# Mutations in a minibinder against a Paenibacillus HTH arsR-type domain-containing protein

Target, the HTH arsR-type domain-containing protein from Paenibacillus: MLIKKIELIILNAINDDTRTIKTIEQKTGIAYNTVKFHLRKMTEVNLIHGVDKKYEVLVNDLIVASDSEVRKERKLLIKQHPPKAFHDLKQEELEELVYFVTMQFKAGISRQKVFLKLVAQGWKILKWEFLVFIDMHKIPNHYSLDDTEQGN

Starting binder: SEREKNEKKIMKQIYELMKKLSKYYEKIQEVDEDSELSKYYFKKIKEAFEEAKKDIEKKLKEGDVSEDFKRRTMRALKYIKKFIDELEEELQ

Computed backbone of the complex, before any changes:
């Protein structure tokens, strides 16, 4: 996959201690809003994923190219493989997602790990949307409890 | 049943809210160079949330819904509020 030089610098800064925009800014010296812009652009093509404002790299075998070449490839990738939109699901697709998440929880897989699996499958979904989805569909969480839930 | 109808209506309202918030959030990300436009779209997020929250809370009080559904719905609204508060902090 093609990448901009500045984006490779940003990705090389990401590790267990520098996974947020703020820590990436501090390590690279690249301005906060510039880091934010590039992280967003890489997320749009599933090169990275942000979880709770922490970023993970999803793709290997990156090739540095000009900004023009990178934009052309990403435009094509988005056109060929649009991200799965959580809010545009048909009822049948929504029911399949409910079933998948339910079976993952029954298998003892945590909410965080299930969320990461959905992102790896190409779902365009934020963590808060996933949490609301779980509650609205009465998805049982007694097998994979997460301490971050309030009122439970 | 009437309970199931009430709960489905509230679920649909929450999904419409989520879709609206997602749309405004995308607008904020598209205009990260213009803080006045980002503030405008954030104001729209807050207005949409507060309007929906008031209506949902009224339906939960007055309508026939299970206690479990009421608790889960209030928790869902809390997750949305947390997202909005975090976004507000980021935009400052």

All structures and changes in binding reported here were computed, not measured.

## The loop and neighbouring helices

The first mutant changed Q to Y at position 29 and D to G at position 32. Q29 had grazed target R40, and D32 had formed a salt bridge with it. The pair was predicted to bind more tightly than the starting design and became the parent. Y29 lay against target F37, while G32 made no stable contact. The aromatic packing may have outweighed the lost bridge.

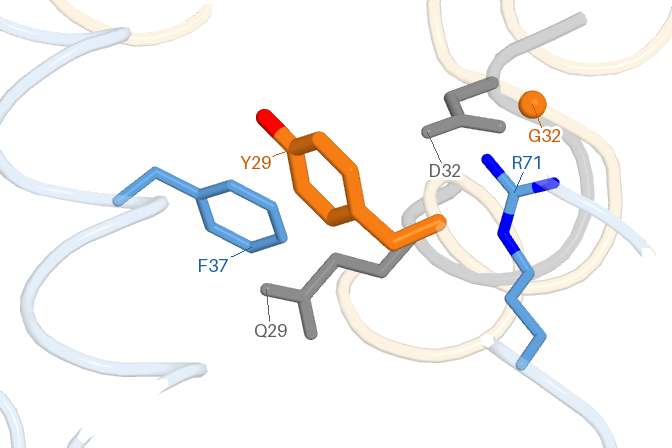
Q to Y at position 29 and D to G at 32 near target F37 and R71, with old side chains gray, new ones orange and target residues blue. Dashes in these pictures mark polar contacts in a single prediction; some don't hold up in repeat predictions, and the text doesn't count them.

The next mutant changed E to D at positions 7 and 26, and R to E at 72. These residues had formed salt bridges with target K138, K124 and D135, respectively. The predicted outcome was a loss of binding, and the parent was retained. D26 kept its bridge, but the shorter D7 did not, and E72 only brushed D135 and K138. The broken charge pairs probably contributed.

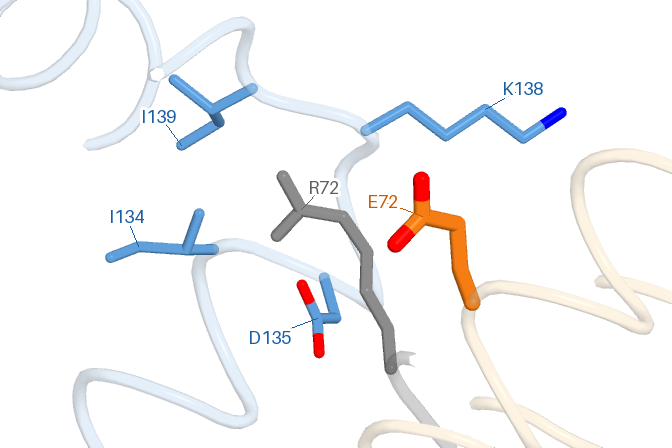
R to E at position 72, with target I134, D135, K138 and I139.

A to T at position 76 was combined with F to Q at 83 and E to D at 86. A76 had rested on target V132 and F83 on target W128, while E86 had no lasting contact. In the model, this hurt binding severely, and the mutant was discarded. T76 and Q83 kept the same partners, but the pose shifted, and binder E7 and R72 lost their salt bridges. Polar groups likely suited this hydrophobic surface poorly.

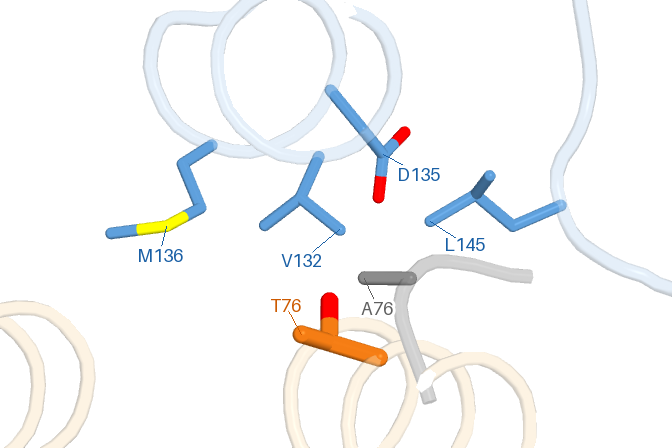
A to T at position 76, with target V132, D135, M136 and L145.

Another mutant changed I to V at position 14, G to E at 32 and F to Y at 69. I14 had touched target M136, G32 had no partner, and F69 had skimmed target K138. With these mutations, the target was predicted to be engaged better, making this the new parent. V14 stayed on M136, and E32 bridged to target K4 and K41. Y69 lay against M136 and K138 and hydrogen-bonded to the M136 backbone, a bond phenylalanine's side chain cannot make. Either new polar interaction could have helped.

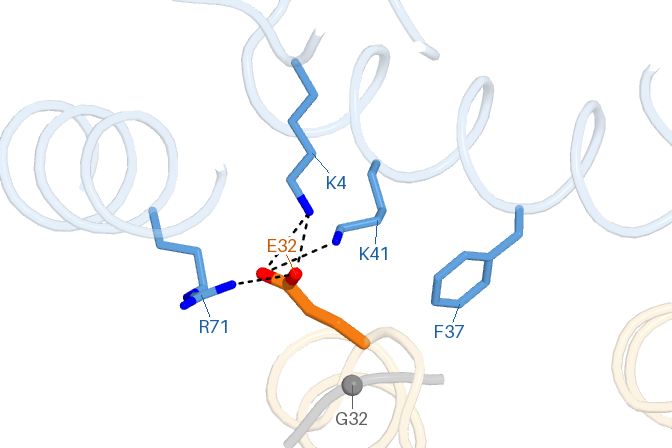
G to E at position 32, with target K4, F37, K41 and R71.

## Around target D135 to K138

Y to I at position 15 was paired with E to G at 86. Y15 had contacted target F86 and hydrogen-bonded to H137, and binder E86 had lightly touched target K36. In terms of predicted binding, this was neither a gain nor a loss, so the parent stayed. I15 scarcely reached H137 and G86 had no stable contact, suggesting that the tyrosine's hydrogen bond was dispensable.

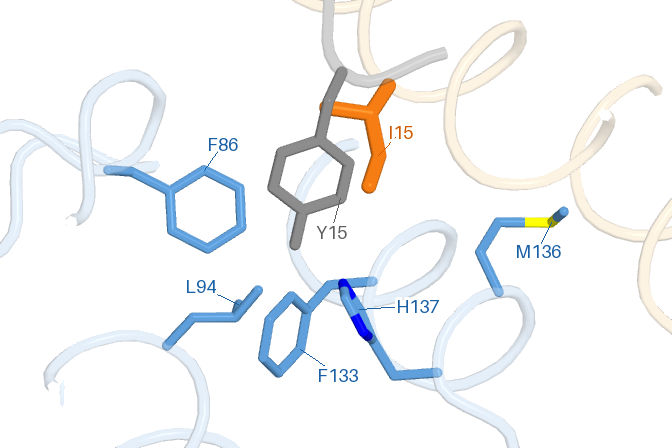
Y to I at position 15, with target F86, L94, F133, M136 and H137.

The following mutant changed R to N at position 72, R to K at 75 and E to Q at 89. Both arginines had bridged to target D135, and R72 had also hydrogen-bonded to the backbone of I134, D135 and I139. E89 had grazed target N33. The model indicated a much looser binder, which was dropped. K75 preserved its bridge and Q89 had no partner, while N72 reached only D135. The short, neutral asparagine probably could not replace arginine's network.

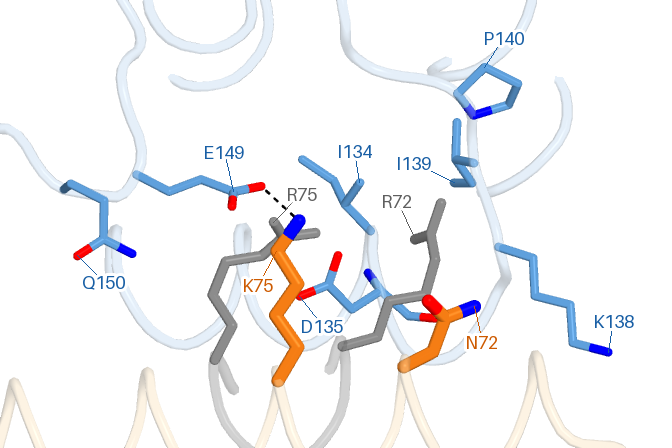
R to N at position 72 and R to K at 75, with target I134, D135, K138 and I139.

M to K at position 11, L to M at 21 and M to K at 74 came next. M11 had leaned on target M136 and H137, L21 on target W128, and M74 on nothing consistently. The computed outcome was no real change in binding, and the parent was kept. K11 and M21 retained those contacts, and K74 gained none. Lysine's aliphatic stem apparently stood in for methionine.

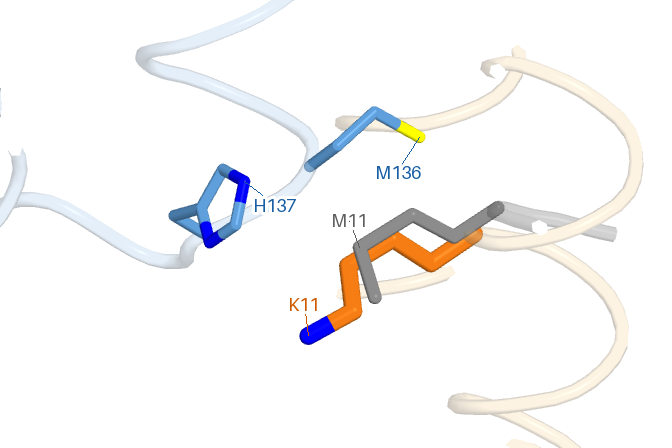
M to K at position 11, with target M136 and H137.

## The hydrophobic face and its margins

Y to I at position 25 accompanied Y to M at 79. Y25 had contacted target L126 and hydrogen-bonded to R40, while Y79 had covered target L131 and V132 and hydrogen-bonded to Q150. The pair was predicted to hurt binding greatly and was rejected. No reliable pose emerged, so new contacts could not be assigned. One or both tyrosines may have been needed to seat the binder.

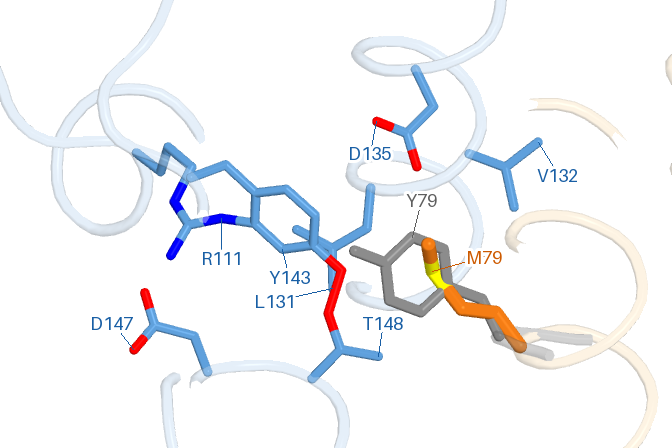
Y to M at position 79, with target R111, L131, V132 and D135.

A further mutant changed V to W at position 14, E to L at 32 and E to Q at 90. V14 had touched target M136, E32 had bridged to target K4 and K41, and E90 had lain against target K36 and F37. The modelled target was engaged less well than by the parent, which remained. W14 extended to target V132, L32 met F37, and Q90 touched target Y32 and hydrogen-bonded to K36. Binder Y69 and R72 each lost a backbone hydrogen bond, possibly because the bulky tryptophan crowded helix 3.

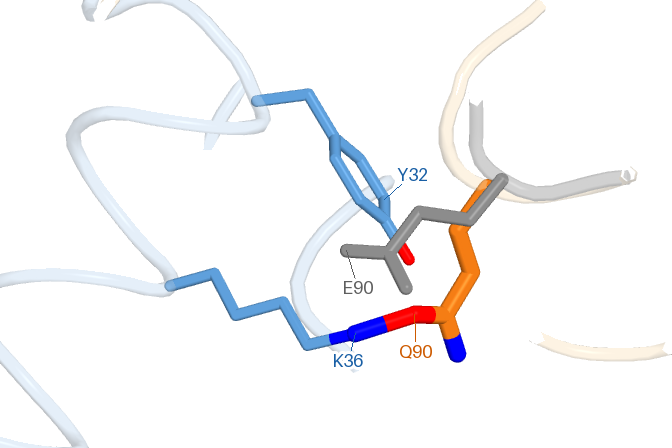
E to Q at position 90, with target Y32 and K36.

M to A at position 18 was joined by Y to F at 69 and Y to H at 79. M18 had spanned target F86, W128, E129 and V132. Y69 had bonded to the target's M136 backbone, and Y79 had covered target L131 and V132. For predicted binding, this was a large step backward and was not kept. The pose moved, A18 touched only W128, and F69 lost the hydrogen bond. H79 left V132, although it bonded to target D135. Reduced hydrophobic coverage was a plausible cause.

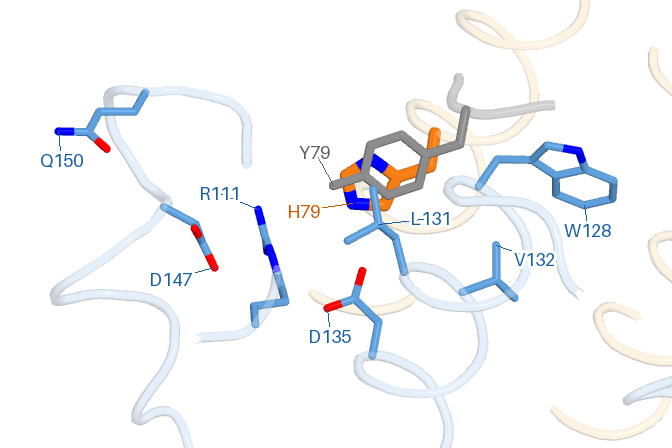
Y to H at position 79, with target W128, L131, V132 and D135.

The next mutations were E to Y at position 7 and Y to L at 29. E7 had paired with target K138, and Y29 had rested against target K41. They likely made the binder looser than the parent and were set aside. L29 touched target R40, and Y7 bonded to the target's M136 backbone while binder Y69 lost that bond. The tyrosines may have competed for one site, with the E7 salt bridge also gone.

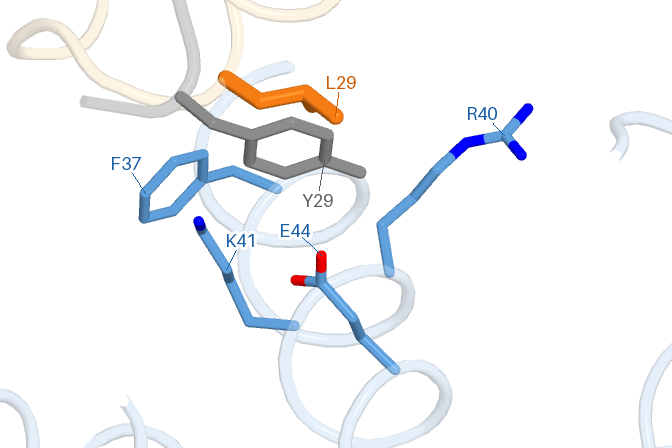
Y to L at position 29, with target F37, R40, K41 and E44.

Another mutant changed V to Y at position 14, K to N at 19 and Y to E at 29. V14 had contacted target M136, K19 had touched target H87 and bridged to D88, and Y29 had touched target K41. The predicted outcome was a large loss of binding, leaving the parent unchanged. E29 gained a bridge to target R40, but N19 lost the one to D88. Like tryptophan, Y14 reached target V132 while binder T73 lost contact with M136, again suggesting crowding.

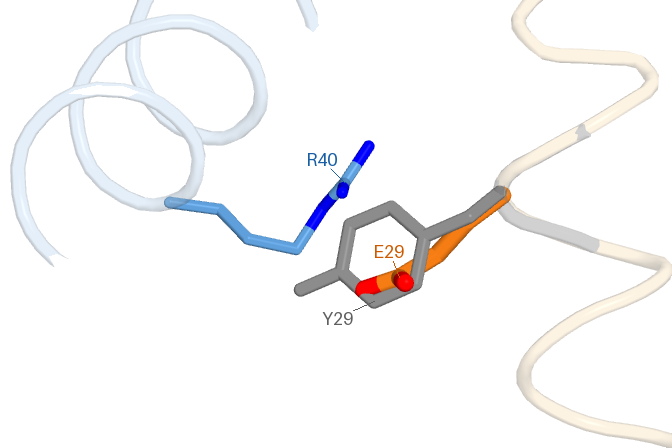
Y to E at position 29, with target R40.

## Where helices 1 and 3 meet target M136

E to A at position 32 was combined with Y to R at 69 and R to N at 75. E32 had bridged to target K4 and K41, Y69 had lain against target M136 and K138, and R75 had bridged to target D135. These mutations hurt computed binding badly and were discarded. A32 and N75 lost the bridges. R69 kept the hydrogen bond to the M136 backbone but placed a positive charge beside K138, probably adding repulsion.

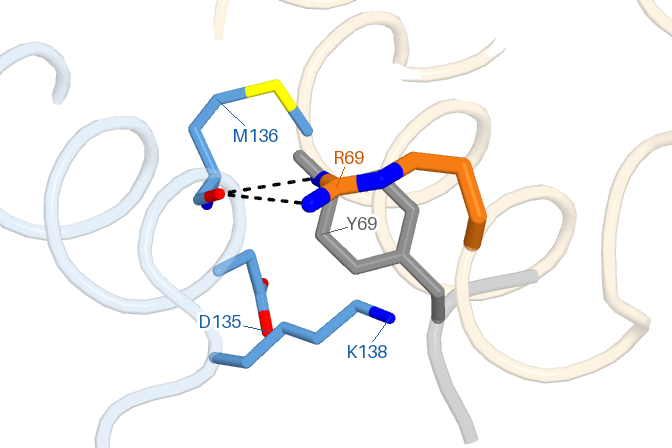
Y to R at position 69, with target D135, M136 and K138.

The following mutant changed K to R at position 5, M to K at 11 and Y to M at 15. K5 had no regular partner, M11 had touched target M136 and H137, and Y15 had contacted target F86 and H137. With these in place, the target was predicted to be engaged better, and the mutant became the parent. R5 remained unpaired, and K11 kept the methionine's contacts. M15 touched F86, M136 and H137, and binder S22 gained a hydrogen bond to target E129. Flexible methionine may have fitted better than tyrosine or isoleucine, although its effect was not isolated.

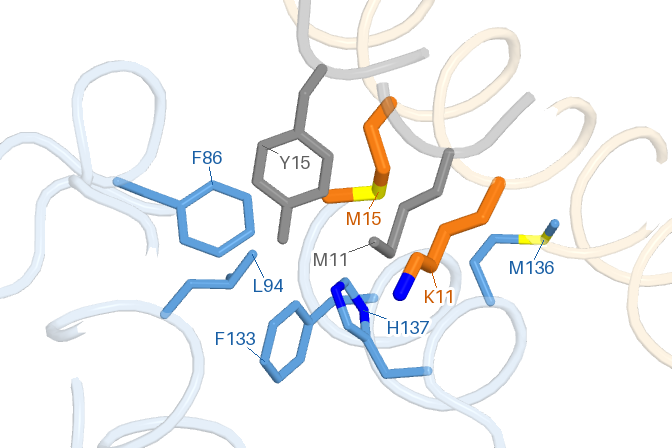
Y to M at position 15 and M to K at 11, with target F86, M136 and H137.

E to R at position 7 came with Y to A at 69 and E to M at 89. E7 had bridged to target K138, Y69 had engaged target M136 and K138, and E89 had no stable contact. In predicted binding, this was a step backward, and the parent was retained. R7 brought a like charge near K138, while A69 and M89 had no persistent partners. Repulsion and the missing ring could both have contributed.

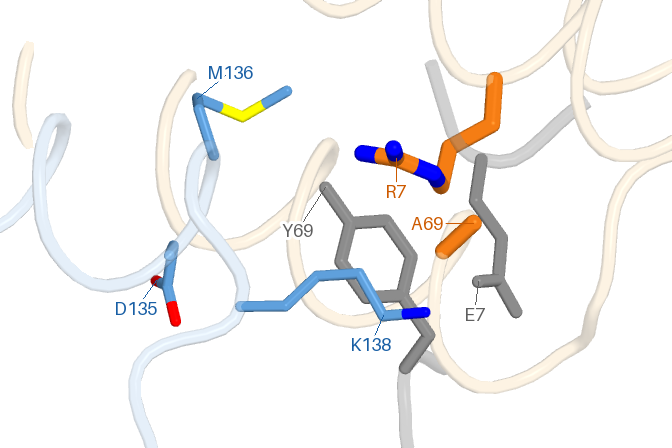
E to R at position 7 and Y to A at 69, with target D135, M136 and K138.

A to V at position 76 was paired with F to L at 83. A76 had sat against target V132 and M136, and F83 against target W128. The model indicated a far looser binder, which was rejected. V76 additionally touched target D135 and L83 stayed on W128, but the pose shifted and binder Y79 left V132. Since both changes were nonpolar, shape probably mattered: position 76 may have lacked room for branching, or W128 may have needed an aromatic partner.

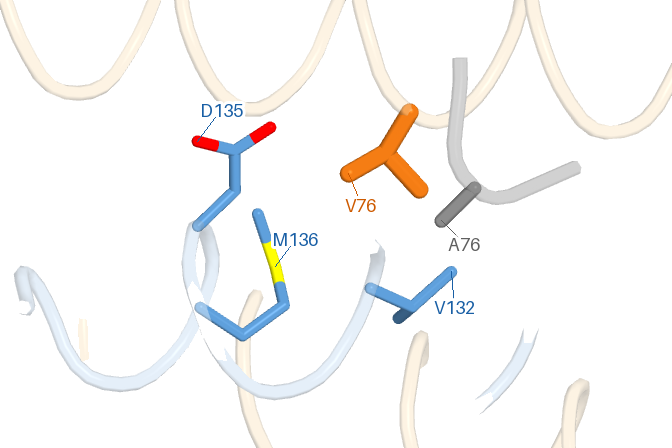
A to V at position 76, with target V132, D135 and M136.

## What the predictions favored

The best design carried R5, K11, V14, M15, Y29, E32 and Y69, and was predicted to bind far better than the start, with a confidently modelled interface.

Final binder: SERERNEKKIKKQVMELMKKLSKYYEKIYEVEEDSELSKYYFKKIKEAFEEAKKDIEKKLKEGDVSEDYKRRTMRALKYIKKFIDELEEELQ

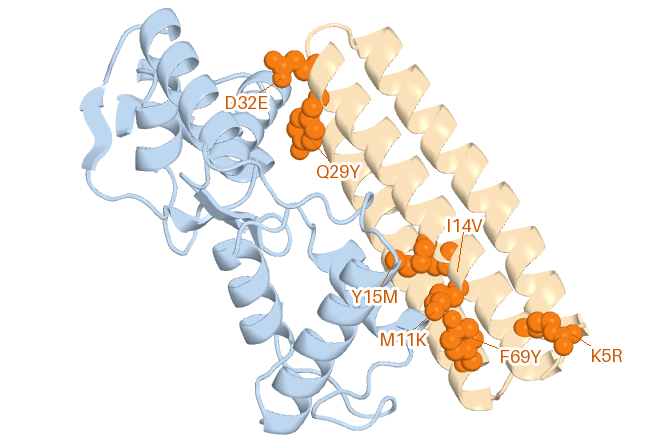
The final complex, with the target pale blue, the binder pale orange and side chains differing from the start as orange spheres.

Because mutations came in groups, preferences at single positions remained inferences. The predictions favored hydrophobic coverage of target W128, L131, V132 and M136, using methionine at binder position 18, compact residues at 14 and 76, isoleucine at 80 and aromatic rings at 79 and 83. They also favored methionine at 15, and tyrosines at 25, 29 and 69, the last bonding to the target's M136 backbone.

Around this core, the predictions favored complementary charges: binder E7 with target K138, K19 with D88, and R72 and R75 with D135. Binder position 11 accepted methionine or lysine, and the partners of position 32 varied between models. Features to avoid were large rings at 14, branching at 76, short or acidic replacements for R72, and positive charge at 7 or 69 beside target K138.